Interviewer: The target is the uncharacterized Mycobacterium tuberculosis protein MT0529: MSRPQVELLTRAGCAICVRVAEQLAELSSELGFDMMTIDVDVAASTGNPGLRAEFGDRLPVVLLDGREHSYWEVDEHRLRADIARSTFGSPPDKRLP

The starting nanobody, numbered sequentially rather than by antibody convention, is: DVQLVESGGGLVQPGGSLRLSCAASGFTTDNILMGWFRQAPGKEREFIGAIVWRTGIAFYAVSVKGRFTISRDNSKNTLYLQMNSLRPEDTAVYYCAAAVIDPDAPTNDVYWGQGTLVTVSS

The two are predicted to dock like this:
């Protein structure tokens, strides 16, 4: 999959998380990235506590290709530029001949 | 078939201006992100900026912000790059690119033009 990957780290009952998710969904249709929402408490309860341990004190957190890009809000100008770079100048497919 | 053809490159003195064009054809949708890149000799291709075709919203790399402007003309299916205050380090082959965005597809389809050479020299 060559699309940029955006993950939104969230928690239940987080109104800011809902607004950020809606903003990201609109951008994803414009810029062509995949997004998913991860509830850090659910992840921890199912055996994956690392996201809550690292990010749980500053949710929502936006990750771009697994790296923290912003928290509490979308850094929209920077995200647009980073998504465009990844889309057009994406690293080559690592499949070898 | 999608085709992108750049034009407008040439020799220009430092401090000068130049406008590049990218004629686009063969798209079946307006859900397109279009961009400009450049590649100087011996360097990797560098992102300059992009424009969302449907809305006309443009955005730029920090290195060119304030000097370069991206625009488009829907009636001519043409993307433009206006370059001002040119410097010798802007010397490169400039490429137009397009990404067709289909939310139901697993990847964006990416197309590149052939490039147009810009030389900034005294």
């Amino acid at each position: 999959m060559s699309r940029p990957q955006v993950e939104l780290l969230t928690r239940a009952g987080c109104a800011i998380c809902v607004r950020v998710a809606e903003q990201l969904a609109e951008l994803s249709s414009e810029l062509g990235f995949d997004m998913m929402t991860i509830d850090v408490d659910v992840a921890a309860s199912t055996g994956n506590p690392g996201l809550r341990a690292e990010f749980g004190d500053r949710l929502p957190v936006v990750l771009l290709d697994g790296r923290e890009h912003s928290y509490w809000e979308v850094d929209e100008h920077r995200l647009r530029a980073d998504i465009a770079r990844s889309t057009f100048g994406s690293p080559p497919d690592k499949r070898l001949p | 078939d999608v085709q992108l053809v750049e034009s407008g490159g040439g020799l220009v003195q430092p401090g000068g201006s130049l406008r590049l064009s990218c004629a686009a054809s063969g798209f079946t949708t307006d859900n397109i992100l279009m961009g400009w890149f450049r590649q100087a000799p011996g360097k990797e291709r560098e992102f300059i900026g992009a424009i969302v075709w449907r809305t006309g919203i443009a955005f730029y790399a920090v290195s060119v912000k304030g000097r370069f402007t991206i625009s488009r003309d829907n009636s001519k299916n043409t993307l433009y790059l206006q370059m001002n205050s040119l410097r010798p380090e802007d010397t490169a082959v400039y490429y137009c690119a397009a990404a067709v965005i289909d939310p139901d597809a697993p990847t964006n389809d990416v197309y590149w033009g052939q490039g147009t050479l810009v030389t900034v020299s005294s």

Where do they meet?

Designer: Mainly on the target helices bearing E30 and L31 and running from H77 to F88, with the binder's CDR3 also reaching target R3. The structures and effects on binding are all computed, so they are plausible estimates rather than measurements.

Interviewer: With that design as the parent, what does I57N+P106G+N108W do?

Designer: Binder I57 grazes target E30 and R80, and P106 grazes target R3. N108 lies against R3 and hydrogen-bonds to the target's G32 backbone. The variant ranks about level. Hydrogen bonds appear to target E30, R3 and M1, but binder I101 and D102 lose contacts, perhaps cancelling the gains.

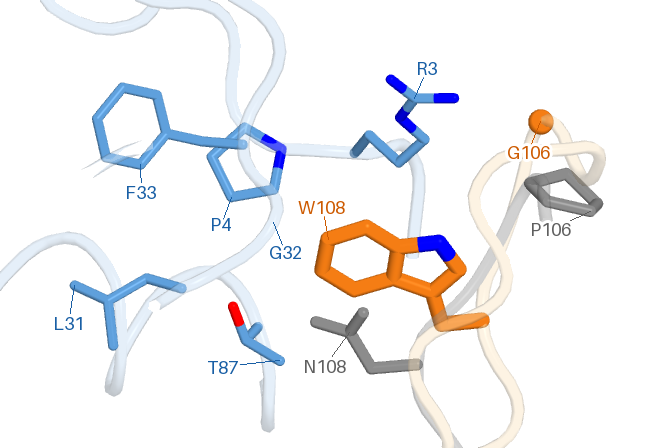
N108W and P106G near target R3, G32 and T87, with old side chains gray, new ones orange and target residues blue. In every panel, a dashed line is a polar contact in that particular model; the description keeps to bonds found in a majority of the models.

Interviewer: And N108S?

Designer: It replaces the same asparagine beside target R3 and G32, and predicted affinity decreases. Serine only skims the target, probably being too short to reach G32.

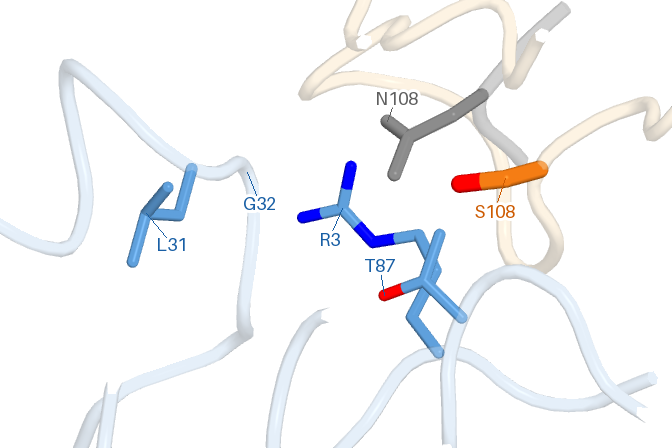
N108S near target R3, G32 and T87.

Interviewer: What about A99N+P106G+N108W?

Designer: Binder A99 rests against target F88, while the other two sit by R3. This ranks far lower, with no reliable placement on the target. The earlier combination tolerates P106G and N108W, so suspicion falls on putting polar asparagine beside F88, though it is not isolated here.

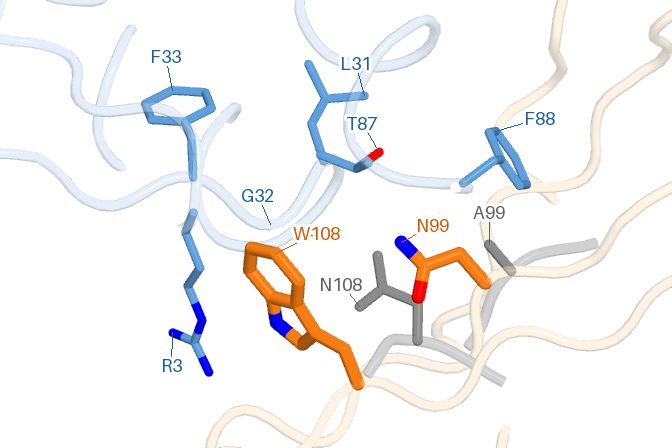
N108W and A99N near target R3, T87 and F88.

Interviewer: How does V52I fare?

Designer: V52, in CDR2, leans on target E30. The ranking hardly moves. Isoleucine keeps that contact, and an extra carbon presumably offers a carboxylate little.

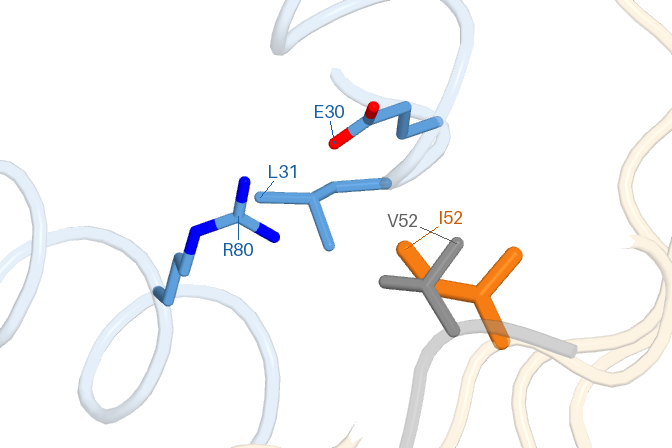
V52I near target E30, L31 and R80.

Interviewer: And G35W?

Designer: G35, in CDR1, lies just within reach of target F88. The variant is far inferior by the score, and its binding arrangement is uncertain. Tryptophan probably fills the space F88 needs.

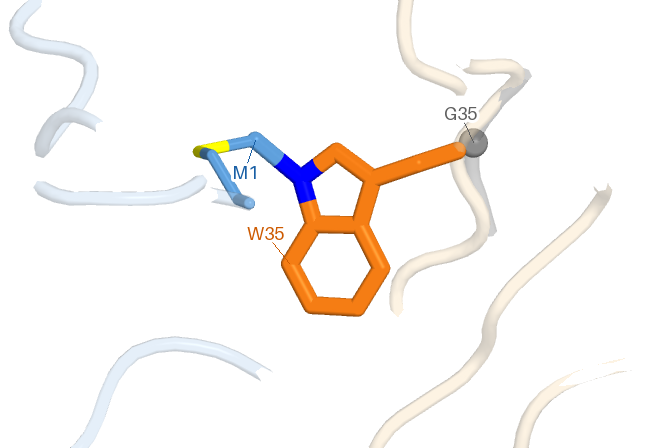
G35W with target M1, the old binder overlaid on the new pose.

Interviewer: What happens with A105L?

Designer: A105, in CDR3, makes a backbone hydrogen bond to target R3. Predicted affinity increases slightly, making this the parent. Leucine keeps the same bond, so the contacts leave the gain unexplained.

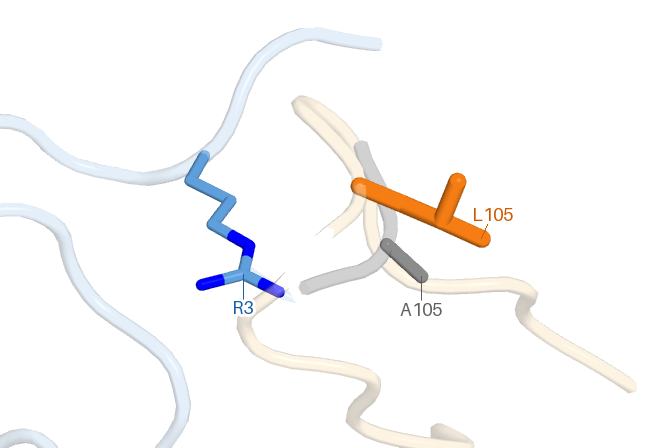
A105L beside target R3.

Interviewer: And D102N?

Designer: Binder D102 also bonds to target R3 through its backbone. The result is essentially a tie. The bond persists, suggesting that the negative charge is dispensable.

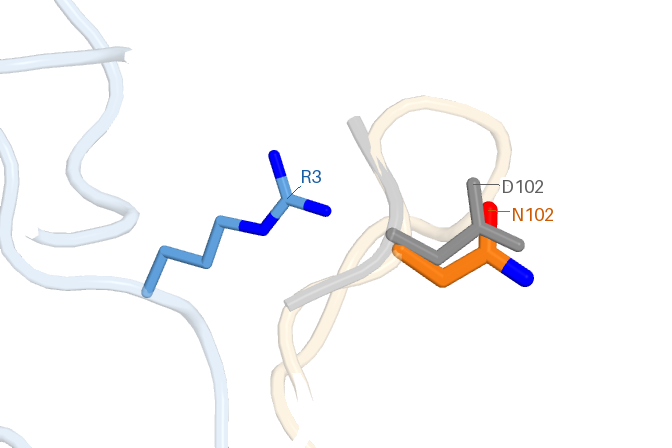
D102N beside target R3.

Interviewer: What about D102S?

Designer: Starting from that same aspartate and its bond to R3, the variant again ranks alongside the parent. Serine preserves the bond too, as expected of a main-chain interaction. D102 stays.

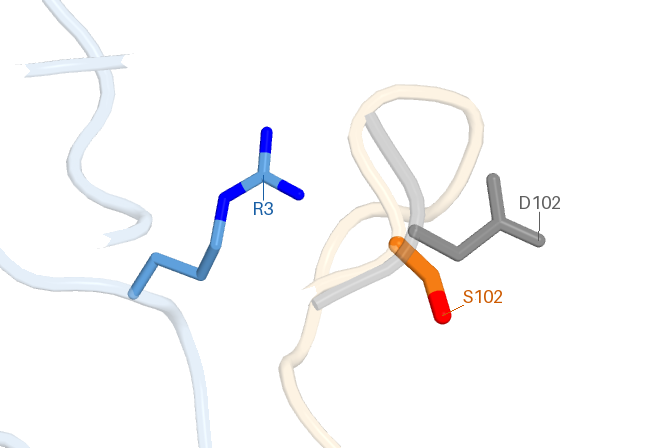
D102S beside target R3.

Interviewer: What does N108Q do?

Designer: In this parent, N108 hydrogen-bonds to target R3 and G32. The variant outperforms it in silico and replaces it. Glutamine keeps the G32 bond and lies against R3, exchanging the R3 bond for a backbone pairing with target M1. Its reach may preserve what serine loses.

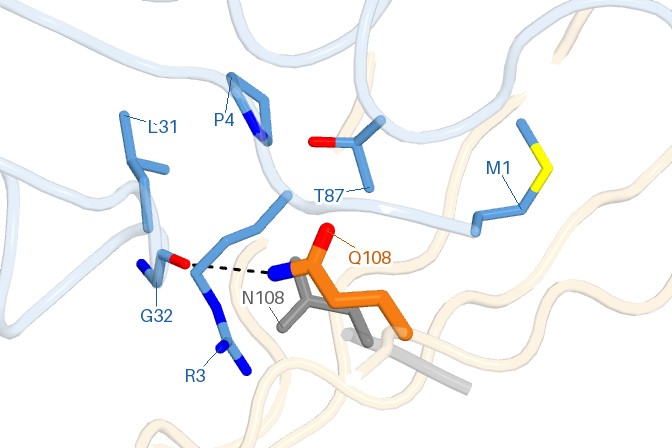
N108Q near target M1, R3 and G32.

Interviewer: And I32R+P106T+T107E?

Designer: Binder I32 has no lasting contact, P106 brushes target R3, and T107 touches target M1. Together the changes rank lower. The new residues add little, while binder L105 and Q108 lose their bonds to target R3 and G32. CDR3 may shift, but no single change can be blamed.

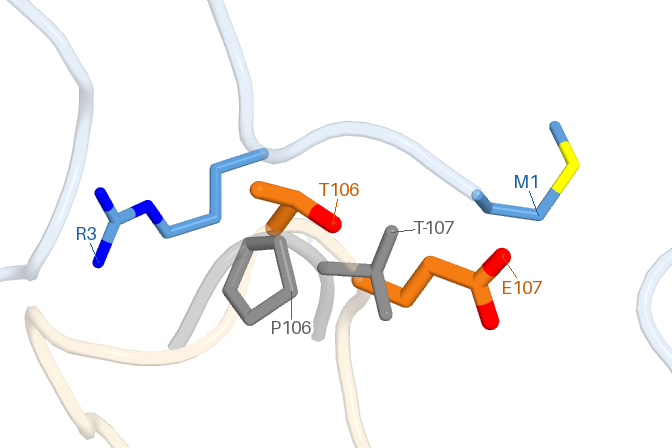
T107E and P106T near target M1 and R3.

Interviewer: How about V52S+F59A+Q108N?

Designer: V52 touches target E30, F59 covers target L31, R80 and A84, and Q108 meets target M1, R3 and G32. Predicted affinity increases, and all three changes carry forward. Binder S52 and T55 now hydrogen-bond to E30, A59 sits against target H77, R80 and A81, and N108 regains its R3 bond. Smaller side chains may let CDR2 settle closer, though the credit cannot be divided.

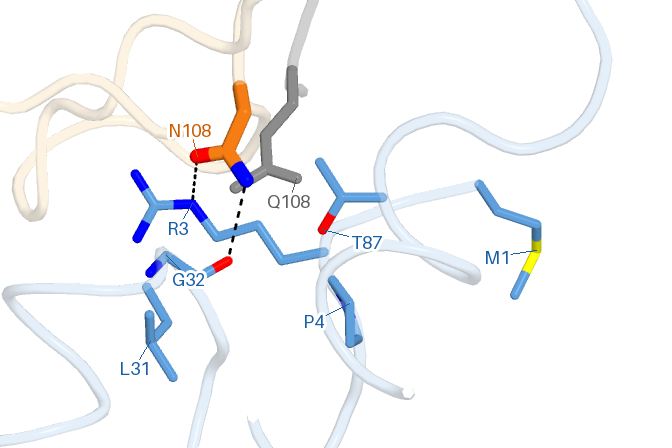
Q108N near target M1, R3 and G32.

Interviewer: What does A99N do alone?

Designer: It replaces the alanine against target F88, and the variant underperforms in silico. Asparagine still touches F88 and adds a hydrogen bond to target T87, but binder Y60 loses its bond to target H77. Burying an amide beside the ring probably costs more than the new bond repays.

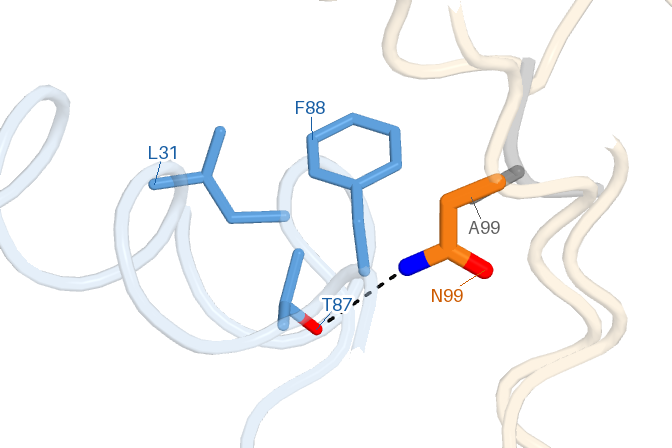
A99N near target L31, T87 and F88.

Interviewer: And R54K+T55R+D102N?

Designer: R54 skims target S29 and E30, T55 bonds to E30, and D102 bonds to target R3. Predicted affinity is about unchanged, so the parent stays. K54 has no stable contact and N102 keeps its bond. R55 forms a salt bridge with E30 but approaches target R80, so repulsion may offset attraction.

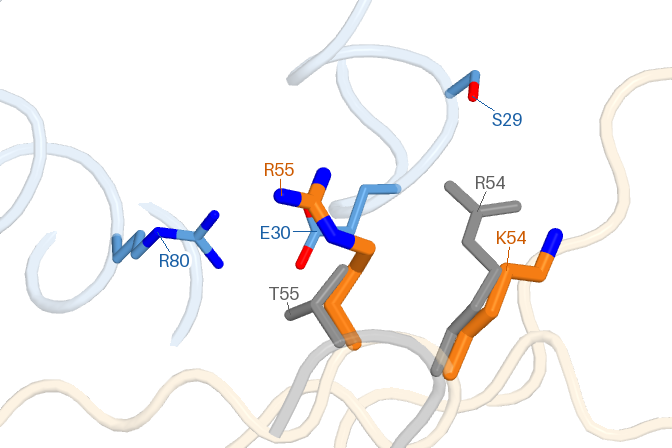
T55R and R54K near target S29, E30 and R80.

Interviewer: What about T107D?

Designer: Here T107 only brushes target M1, S2 and R3. The variant ties with the parent and is not kept. Aspartate is just as peripheral, apparently unable to pair with R3.

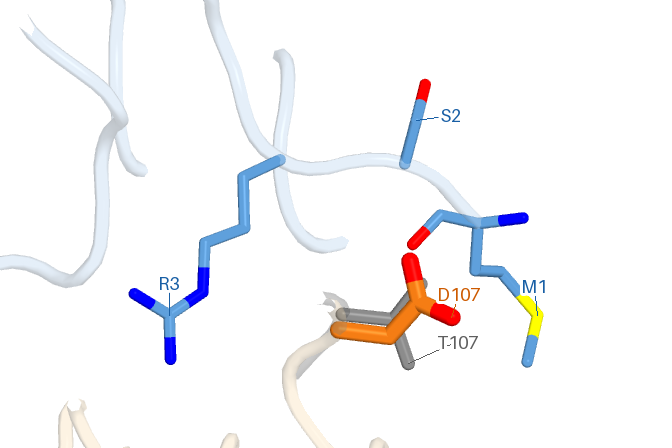
T107D near target M1, S2 and R3.

Interviewer: And S52N?

Designer: S52 hydrogen-bonds to target E30. Predicted affinity decreases sharply. Asparagine bonds to the E30 backbone instead, and bonds to target S29, H77 and R3 are lost elsewhere. Since isoleucine is tolerated in an earlier parent, size alone seems insufficient as an explanation. This arrangement may depend on serine's bonding geometry.

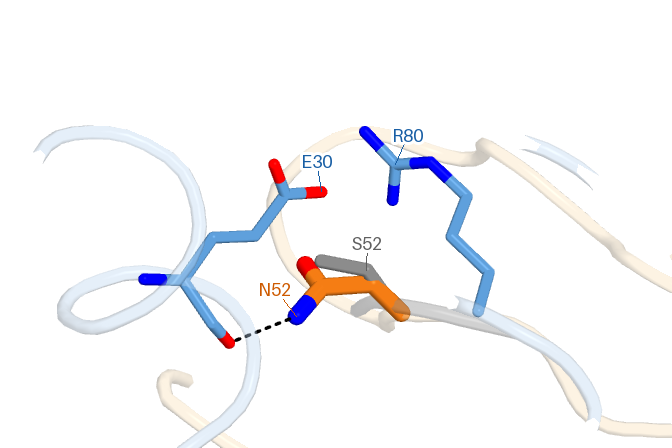
S52N near target E30 and R80.

Interviewer: How does N31A fare?

Designer: N31, in CDR1, hydrogen-bonds to the target's S29 backbone. The variant is slightly superior by the score and becomes the parent. Alanine makes no lasting contact, but binder T107 and N108 gain backbone bonds to target R3 and M1, perhaps through a small repositioning.

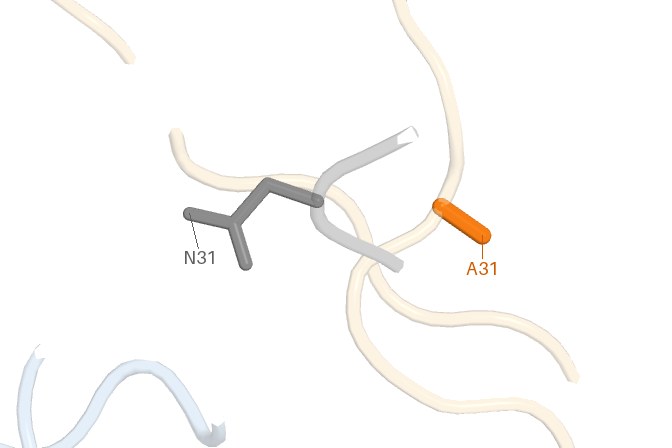
N31A, with the old binder overlaid on the new pose and no target residue near enough to draw.

Interviewer: Which design ranks highest overall?

Designer: The one carrying N31A+V52S+F59A+A105L, which ranks far above the start and has a confidently predicted interface: DVQLVESGGGLVQPGGSLRLSCAASGFTTDAILMGWFRQAPGKEREFIGAISWRTGIAAYAVSVKGRFTISRDNSKNTLYLQMNSLRPEDTAVYYCAAAVIDPDLPTNDVYWGQGTLVTVSS

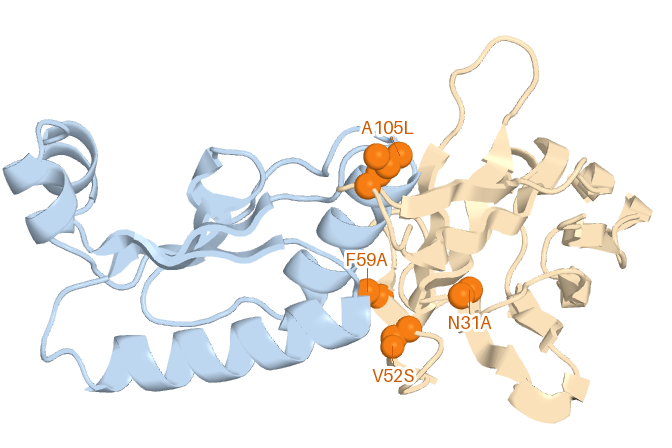
The final complex, with the target pale blue, the binder pale orange and side chains that differ from the start as orange spheres.

Interviewer: So what does this target want from a binder?

Designer: The predictions favor a nonpolar pocket for target F88, built from binder L33, F37, A97, A99, V110 and W112, with F47 against the same helix. Avoid bulk at binder position 35 and a polar amide at 99.

In CDR2, they favor the combination of hydroxyls at 52 and 55 facing target E30 and a small residue at 59. Asparagine at 52 is strongly disfavored in that setting.

CDR3 holds target R3 largely through its backbone, so position 102 tolerates other small polar residues, while leucine has a slight edge at 105. At 108, the predictions favor asparagine or glutamine reaching the target's G32 backbone. Avoid shortening that side chain or disturbing the loop's hydrogen bonds.